Student: The target is a type II toxin-antitoxin system RelE/ParE family toxin from the Terrabacteria group: MDKTYNLDILPPAQAELEEIARVHMALSGVQSARRITDKIYDAMEQLMCFPLSGPPIRDDLLSAAGYRYILASKYLIIYRLLGDTIVIYHIAHGATDYPKLLKTSFFE

The starting nanobody, numbered sequentially along its chain, is: QLQLVESGGGLVQAGGSLRLSCTASGSTLMMGWFRQGPGKEREFVAVISRSGRNIWYVDSVKGRFTISRDNAKNTLYLQMNSLKSEDTAVYYCAARVSYTRDFDYWGKGTRVTVSS

This is the structural model for those sequences.
Amino acid sequence: MDKTYNLDILPPAQAELEEIARVHMALSGVQSARRITDKIYDAMEQLMCFPLSGPPIRDDLLSAAGYRYILASKYLIIYRLLGDTIVIYHIAHGATDYPKLLKTSFFE
Amino acid sequence: QLQLVESGGGLVQAGGSLRLSCTASGSTLMMGWFRQGPGKEREFVAVISRSGRNIWYVDSVKGRFTISRDNAKNTLYLQMNSLKSEDTAVYYCAARVSYTRDFDYWGKGTRVTVSS
């Protein structure tokens, strides 16, 4: 590891993280919400040290554009390395249609 | 502003051990140890995540150095074993308080001298 990278959590991903925390709080209380947000932040901090540790997205167009993912519990963290910054596009449940989600966000 | 104060440096014979400590005046995100040897540029030694669960080392210290943190005490540690003369350096504690800026806060450093 030659350096640490910056982390930029885009507004859609920020909103998704808040919703994940809210759902866990409502269903299982404050400790559950803290545990899941800690796991998600731990995963994003791993990317700050190992930006290419996530595999490419399984979609030819998005993979060619540099989209990658990692897992935190049942959630996928979808990102790209752009210069010195890890850009987080989405934090989505594993059942989410990631290619559709990204292509919608990209063109909006 | 956040202050970082290192301690634990000193003179030690090759093969010996030292434990460095760094007390932060407040909460931090990622923290790390860096070092600058004589006539060299400052280099990464070890980094630890906010939670303490993710840890990364430069290859030259893997298996010999252990980074840890105690968030209740706002304190970062570096256990250095099997010290070598090339480990001679000023060791700096560093912290990030933001995901959008690199390590912004640095201690004054603590000197480690490893004699052969």
């Amino acid at each position: 590891m030659d350096k640490t990278y910056n982390l930029d959590i885009l507004p859609p991903a920020q909103a998704e993280l808040e919703e994940i925390a809210r759902v866990h709080m409502a269903l299982s209380g404050v400790q559950s919400a803290r545990r899941i947000t800690d796991k998600i932040y731990d995963a994003m901090e791993q990317l700050m040290c190992f930006p290419l540790s996530g595999p490419p997205i399984r979609d030819d167009l998005l993979s060619a554009a540099g989209y990658r993912y990692i897992l935190a519990s049942k959630y996928l963290i979808i990102y790209r390395l752009l210069g010195d910054t890890i850009v987080i596009y989405h934090i989505a449940h594993g059942a989410t249609d990631y290619p559709k989600l990204l292509k919608t966000s990209f063109f909006e | 502003q956040l202050q970082l104060v290192e301690s634990g440096g000193g003179l030690v014979q090759a093969g010996g051990s030292l434990r460095l400590s760094c007390t932060a005046s407040g909460s931090t995100l990622m923290m790390g140890w860096f070092r600058q040897g004589p006539g060299k540029e400052r280099e990464f030694v070890a980094v630890i995540s906010r939670s303490g669960r993710n840890i990364w080392y430069v290859d030259s210290v893997k298996g010999r150095f252990t980074i840890s943190r105690d968030n209740a005490k706002n304190t970062l540690y570096l256990q250095m074993n099997s010290l070598k003369s090339e480990d001679t350096a000023v060791y700096y504690c560093a912290a990030r308080v933001s995901y959008t800026r690199d390590f912004d806060y640095w201690g004054k450093g603590t000197r480690v001298t490893v004699s052969s």

All structures and outcomes here are computed predictions, with no binding measurements behind them.

The first step makes p.Trp56Tyr, p.Asp102Lys and p.Phe103Tyr in the binder. Trp56 rests against target Gln46, Cys49 and Phe50, while Asp102 and Phe103 touch target Thr4. Would this variant lose grip?

Tutor: Yes, its predicted grip loosens. Tyr56 hydrogen-bonds to target Gln46 and Lys102 pairs with target Asp84, but these positions give up Cys49 and Thr4, which may outweigh the gains.

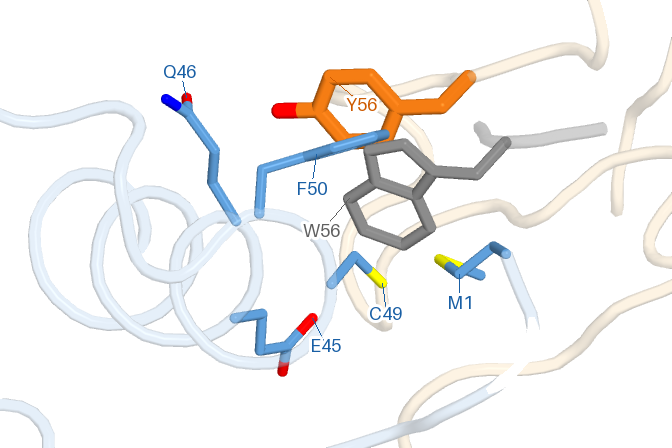
Binder p.Trp56Tyr, old side chain gray and new orange, near target Gln46, Cys49 and Phe50 in blue. The close-ups each come from a single predicted structure, whose polar contacts are dashed; a bond that most other predictions lack is treated as absent in the text.

Student: Asp102 hydrogen-bonds to target Thr4. Is binding worse or better with p.Asp102Lys alone?

Tutor: Predicted worse, so the start remains the parent sequence. The variant has no reliable placement; perhaps a long, positive side chain fits poorly here.

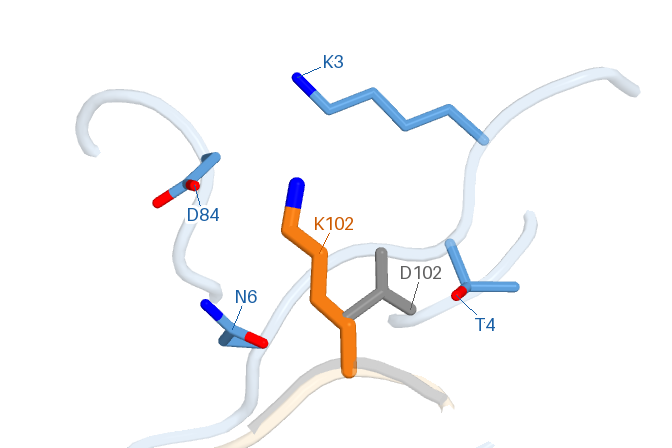
Binder p.Asp102Lys near target Lys3, Thr4, Asn6 and Asp84.

Student: Are p.Trp56Tyr, p.Arg96Lys and p.Asp102Pro together likely to hurt? Arg96 hydrogen-bonds to target Thr4, Tyr5 and Asn6 and touches Met48.

Tutor: Yes, they likely hurt badly, and no dependable pose emerges. Lysine may be unable to reproduce arginine's hydrogen-bond network, though the edits aren't separated.

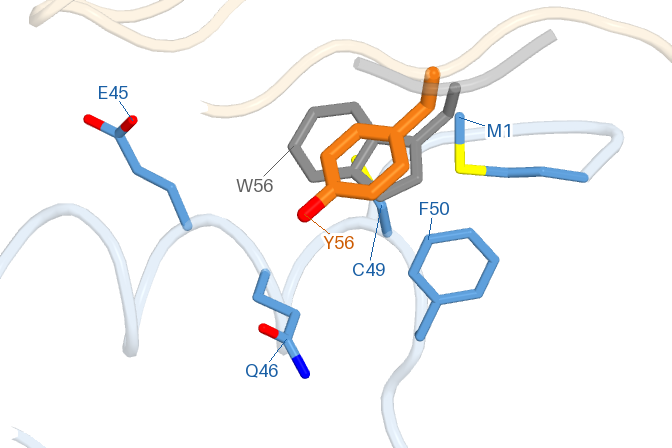
Binder p.Trp56Tyr beside target Gln46, Cys49 and Phe50.

Student: Arg53 forms a salt bridge with target Asp42, and Thr100 grazes target Asn6 and Leu7. Is binding enhanced by p.Arg53Met with p.Thr100Leu?

Tutor: Yes, predicted binding is enhanced, and this becomes the parent sequence. Met53 lies against target Asp42, while Leu100 contacts target Asp8 and makes a backbone hydrogen bond to Asn6. A more snugly seated loop may explain it, but either edit could contribute.

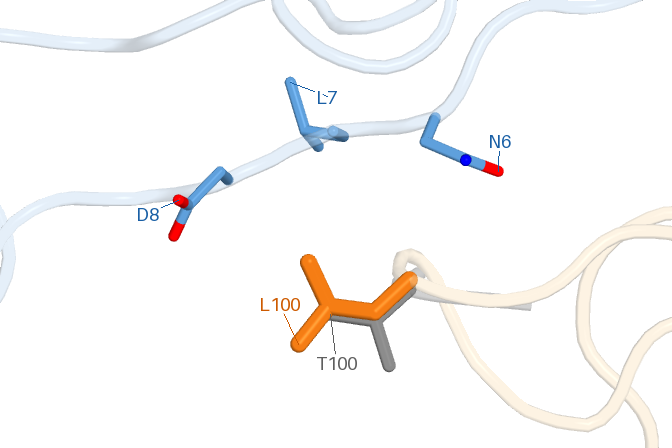
Binder p.Thr100Leu with target Asn6, Leu7 and Asp8.

Student: Tyr99 pairs backbones with target Leu7, nestles among Leu7, Tyr41, Glu45 and Met48, and hydrogen-bonds to Glu45. Is the p.Tyr99Trp variant the better binder?

Tutor: No, predicted worse. Tryptophan keeps the pairing and packing but lacks tyrosine's hydroxyl, and the lost bond to target Glu45 may matter in this parent sequence.

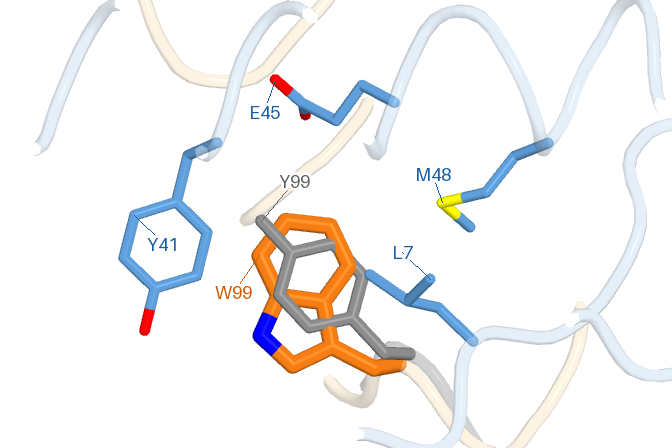
Binder p.Tyr99Trp among target Leu7, Tyr41, Glu45 and Met48.

Student: Val47 brushes target Met1 and Thr4, Ser51 hydrogen-bonds to target Asp42, and Leu100 meets target Asn6 and Asp8. Would p.Val47Leu, p.Ser51Asp and p.Leu100Tyr loosen the grip?

Tutor: Yes, the modelled grip loosens sharply, leaving the pose uncertain. Repulsion between the new aspartate and target Asp42 is one possible cause.

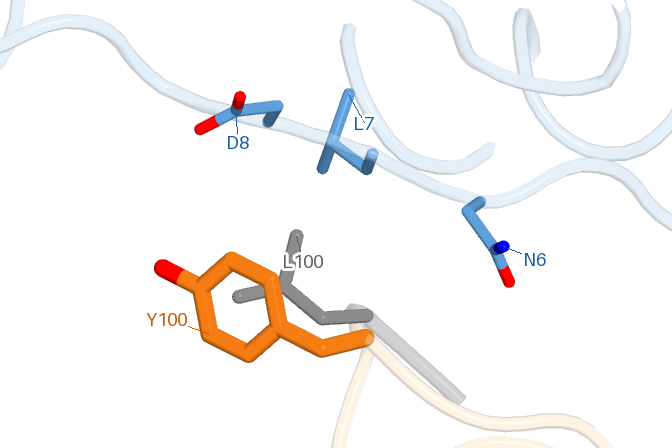
Binder p.Leu100Tyr, overlaid on the parent's pose, near target Asn6, Leu7 and Asp8.

Student: Is binding worse or better with p.Asn54Ser, p.Arg96Gly and p.Tyr99Arg? Asn54 hydrogen-bonds to target Asp42's backbone, and the other two hold the target from Thr4 to Leu7, plus Met48.

Tutor: Predicted far worse, with no trustworthy geometry. Replacing two such well-connected side chains plausibly dismantles the interface's core.

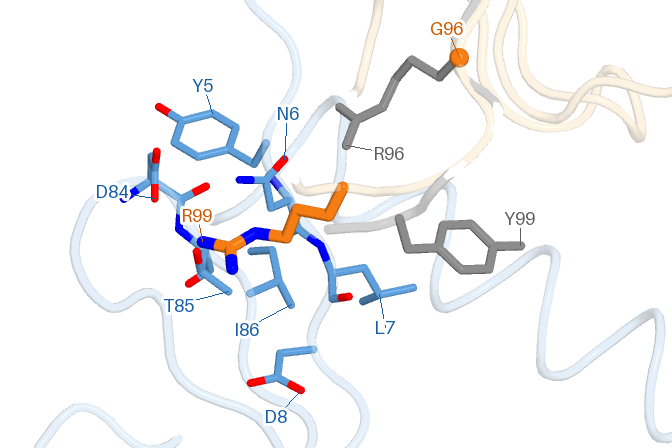
Binder p.Tyr99Arg and p.Arg96Gly, overlaid on the parent's pose, near target Tyr5, Asn6 and Leu7.

Student: Is p.Asn54Val alone likely to hurt, given asparagine's bond to target Asp42?

Tutor: No, it is predicted to help, and it joins the parent sequence. Val54 settles against target Glu45, Gln46 and Cys49, and binder Met30 also reaches Cys49. A compact nonpolar group may suit the exposed carbon and sulfur atoms of this helix.

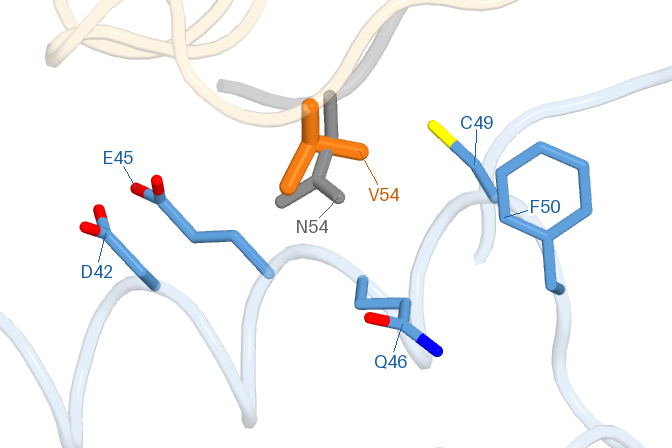
Binder p.Asn54Val beside target Asp42, Glu45, Gln46 and Cys49.

Student: Met53 touches target Asp42, Ile55 skims target Phe50, and Tyr99 still bonds to target Glu45. Is binding enhanced by p.Met53Arg, p.Ile55Ala and p.Tyr99Trp?

Tutor: Yes, enhanced in the prediction, and all three carry forward. Arg53 now forms a salt bridge with target Asp38, Ala55 makes no lasting contact, and Trp99 packs as tyrosine does, without the Glu45 bond. The charge pair may help, but no edit is isolated, and tryptophan alone fares worse in an earlier parent sequence.

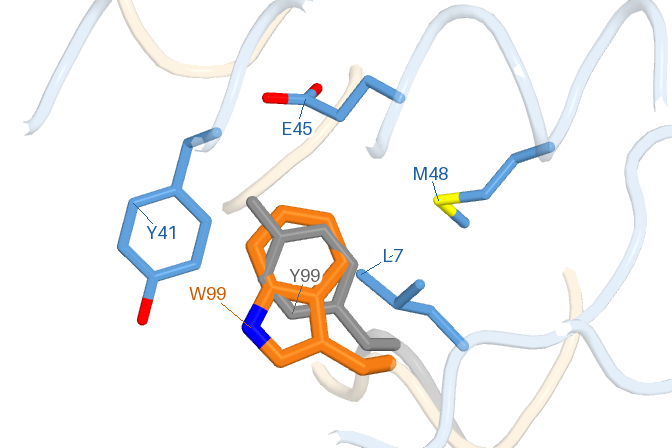
Binder p.Tyr99Trp with target Leu7, Tyr41, Glu45 and Met48.

Student: Ser49 hydrogen-bonds to target Asp42. Arg50 has a salt bridge to target Asp38, contact with Tyr41 and a backbone bond to Glu45. Do p.Ser49Asn and p.Arg50Lys make the better binder?

Tutor: No, predicted worse. Asn49 bonds to target Asp42 and Glu45, but Lys50 retains only the backbone bond. Losing arginine's hold on the helix may be the cost.

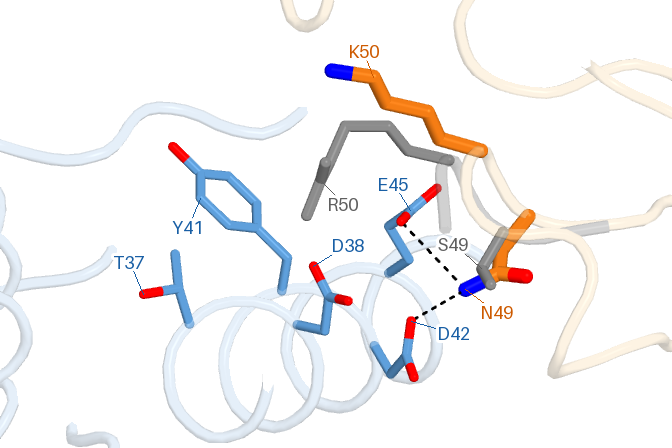
Binder p.Arg50Lys and p.Ser49Asn near target Asp38, Tyr41, Asp42 and Glu45.

Student: Would p.Ser49Val, p.Arg96Tyr and p.Leu100Arg cost grip? Ser49 bonds to target Asp42, and both Arg96 and Leu100 to target Asn6.

Tutor: Yes, the expected grip is far looser, without a convincing pose. Valine's side chain cannot hydrogen-bond and tyrosine hardly mimics arginine, so lost polar contacts are a reasonable guess.

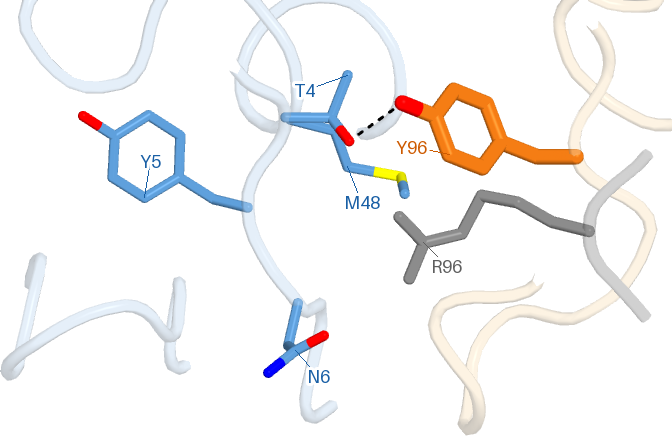
Binder p.Arg96Tyr near target Thr4, Tyr5, Asn6 and Met48.

Student: Ile48 has no stable target contact, Arg50 pairs with target Asp38, and Phe103 leans on target Thr4. Is binding worse or better with p.Ile48Leu, p.Arg50Leu and p.Phe103Asn?

Tutor: Predicted much worse. The complex is too uncertain to read, though removing a salt bridge and an aromatic contact together could be responsible.

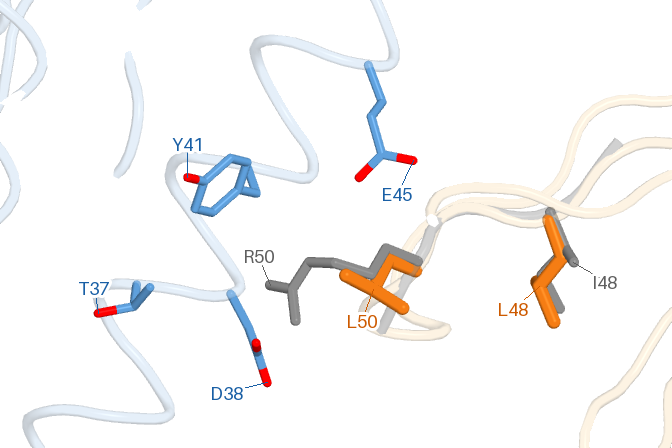
Binder p.Arg50Leu and p.Ile48Leu, overlaid on the parent's pose, near target Asp38, Tyr41 and Glu45.

Student: Val54 now rests on target Asp42, Leu100 meets target Asn6 and Asp8, and Asp102 bonds to target Thr4 and Asn6. Are p.Val54Gly, p.Leu100Thr and p.Asp102Pro likely to hurt?

Tutor: No, the predicted interaction stays about the same, and the parent sequence stands. Gly54 loses steady contact, Thr100 keeps target Asp8, and Pro102 just grazes target Asn6. The contacts don't explain why these losses are tolerated.

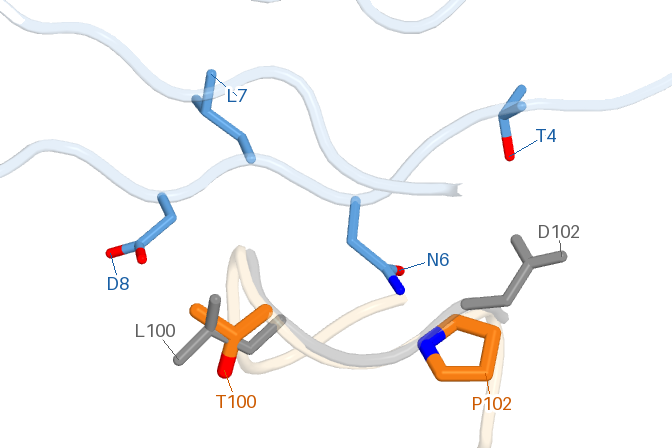
Binder p.Leu100Thr and p.Asp102Pro near target Thr4, Asn6 and Asp8.

Student: Is binding enhanced by p.Ser49Met, which replaces a serine bonded to target Asp42?

Tutor: No, predicted binding is greatly diminished, with no settled pose. This step isolates position 49: methionine removes the hydroxyl and probably crowds the target's helix.

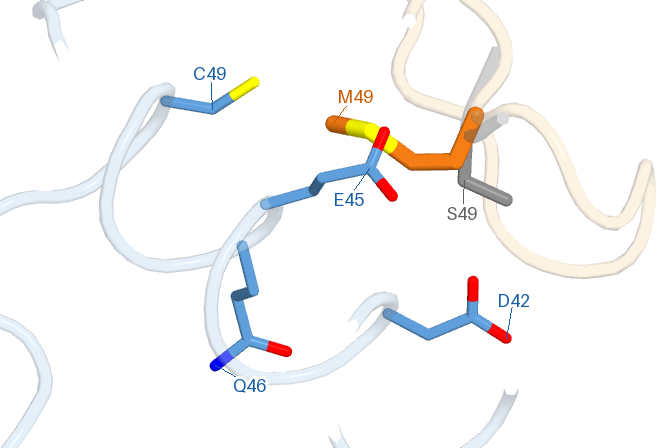
Binder p.Ser49Met, overlaid on the parent's pose, near target Asp42, Glu45 and Gln46.

Student: Given Asp102's bonds to target Thr4 and Asn6, is the p.Asp102Ser variant the better binder?

Tutor: No, predicted comparable, so it isn't kept. Ser102 preserves only the backbone bond to target Asn6, suggesting that the negative charge and the Thr4 bond are dispensable here.

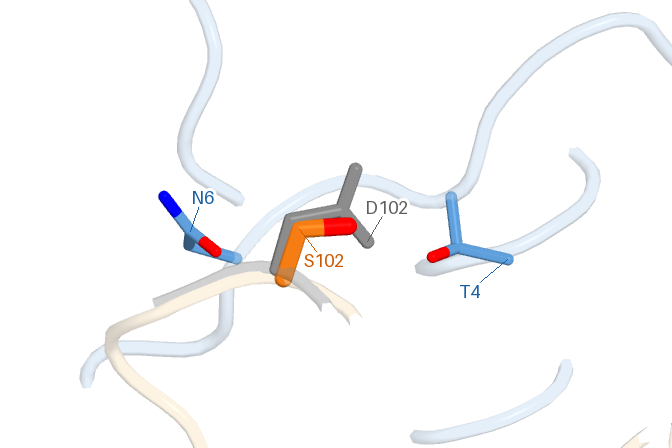
Binder p.Asp102Ser beside target Thr4 and Asn6.

Student: Ser49 and Ser51 both bond to target Asp42, and Leu100's backbone to target Asn6. Would p.Ser49Glu, p.Ser51Gly and p.Leu100Pro weaken the grip?

Tutor: Yes, the computed grip loosens drastically, and placement is unreliable. Glutamate may repel target Asp42, glycine drops a hydroxyl, and proline could distort the loop; their shares are unknown.

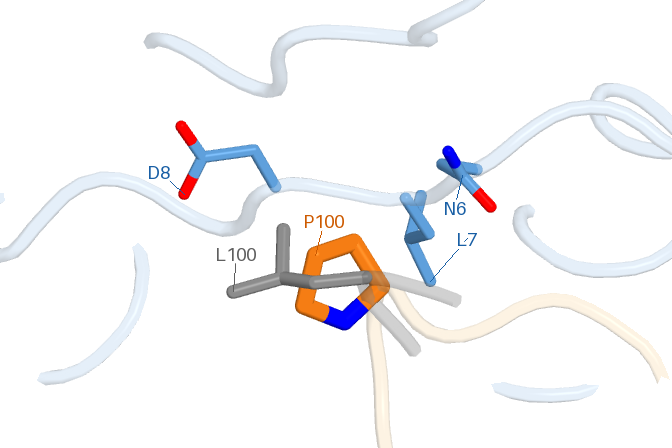
Binder p.Leu100Pro, overlaid on the parent's pose, near target Asn6, Leu7 and Asp8.

Student: Arg50 engages target Asp38, Tyr41 and Glu45, while Trp99 sits among target Leu7, Tyr41, Glu45 and Met48. Is binding worse or better with p.Arg50Leu and p.Trp99Phe?

Tutor: Predicted worse. Phe99 keeps the same partners, but Leu50 has only its backbone bond, and binder Arg53 switches from target Asp38 to Asp42. Losing the Asp38 salt bridges seems a likely cause, though the smaller ring may contribute.

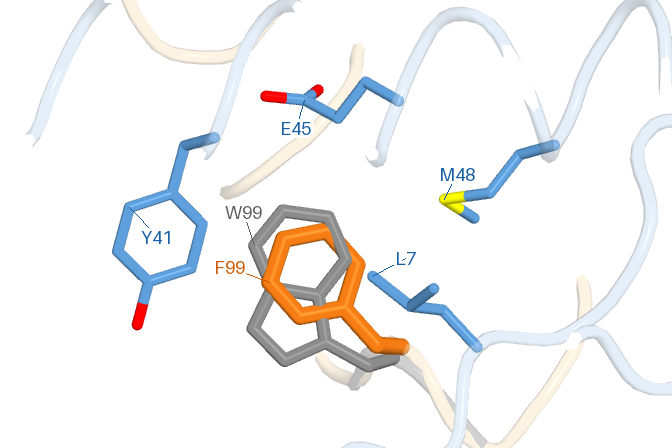
Binder p.Trp99Phe among target Leu7, Tyr41, Glu45 and Met48.

Student: Which design ranks highest overall?

Tutor: The one from step nine, carrying p.Asn54Val, p.Ile55Ala, p.Tyr99Trp and p.Thr100Leu, with position 53 back to arginine. It is predicted far better than the start, with a confidently modelled interface: QLQLVESGGGLVQAGGSLRLSCTASGSTLMMGWFRQGPGKEREFVAVISRSGRVAWYVDSVKGRFTISRDNAKNTLYLQMNSLKSEDTAVYYCAARVSWLRDFDYWGKGTRVTVSS

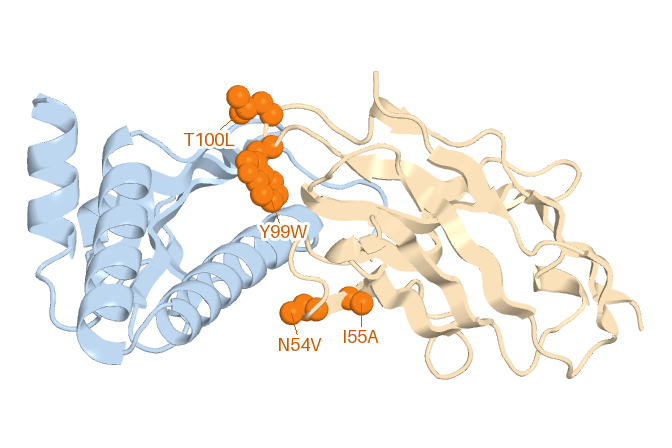
The whole final complex, target pale blue and binder pale orange, with side chains that differ from the start as orange spheres.

Student: What does this target want from a binder?

Tutor: Along the target's acidic helix, the predictions favor binder arginines at 50 and 53 facing Asp38, and small serines at 49 and 51 bonding to Asp42. Binder Trp56 covers target Gln46, Cys49 and Phe50, and valine outperforms asparagine at 54.

Along the target's strand and adjoining loop, they favor binder Arg96 bonding to Thr4, Tyr5 and Asn6, an aromatic residue at 99 between strand and helix, and backbone hydrogen bonds from binder positions 99 to 102. Position 102 accepts serine as well as aspartate.

They disfavor methionine's bulk at 49 and lysine at 102. Replacing Arg50 or Arg96, or putting acids opposite target Asp42, also looks best avoided, though that evidence comes only from combined edits.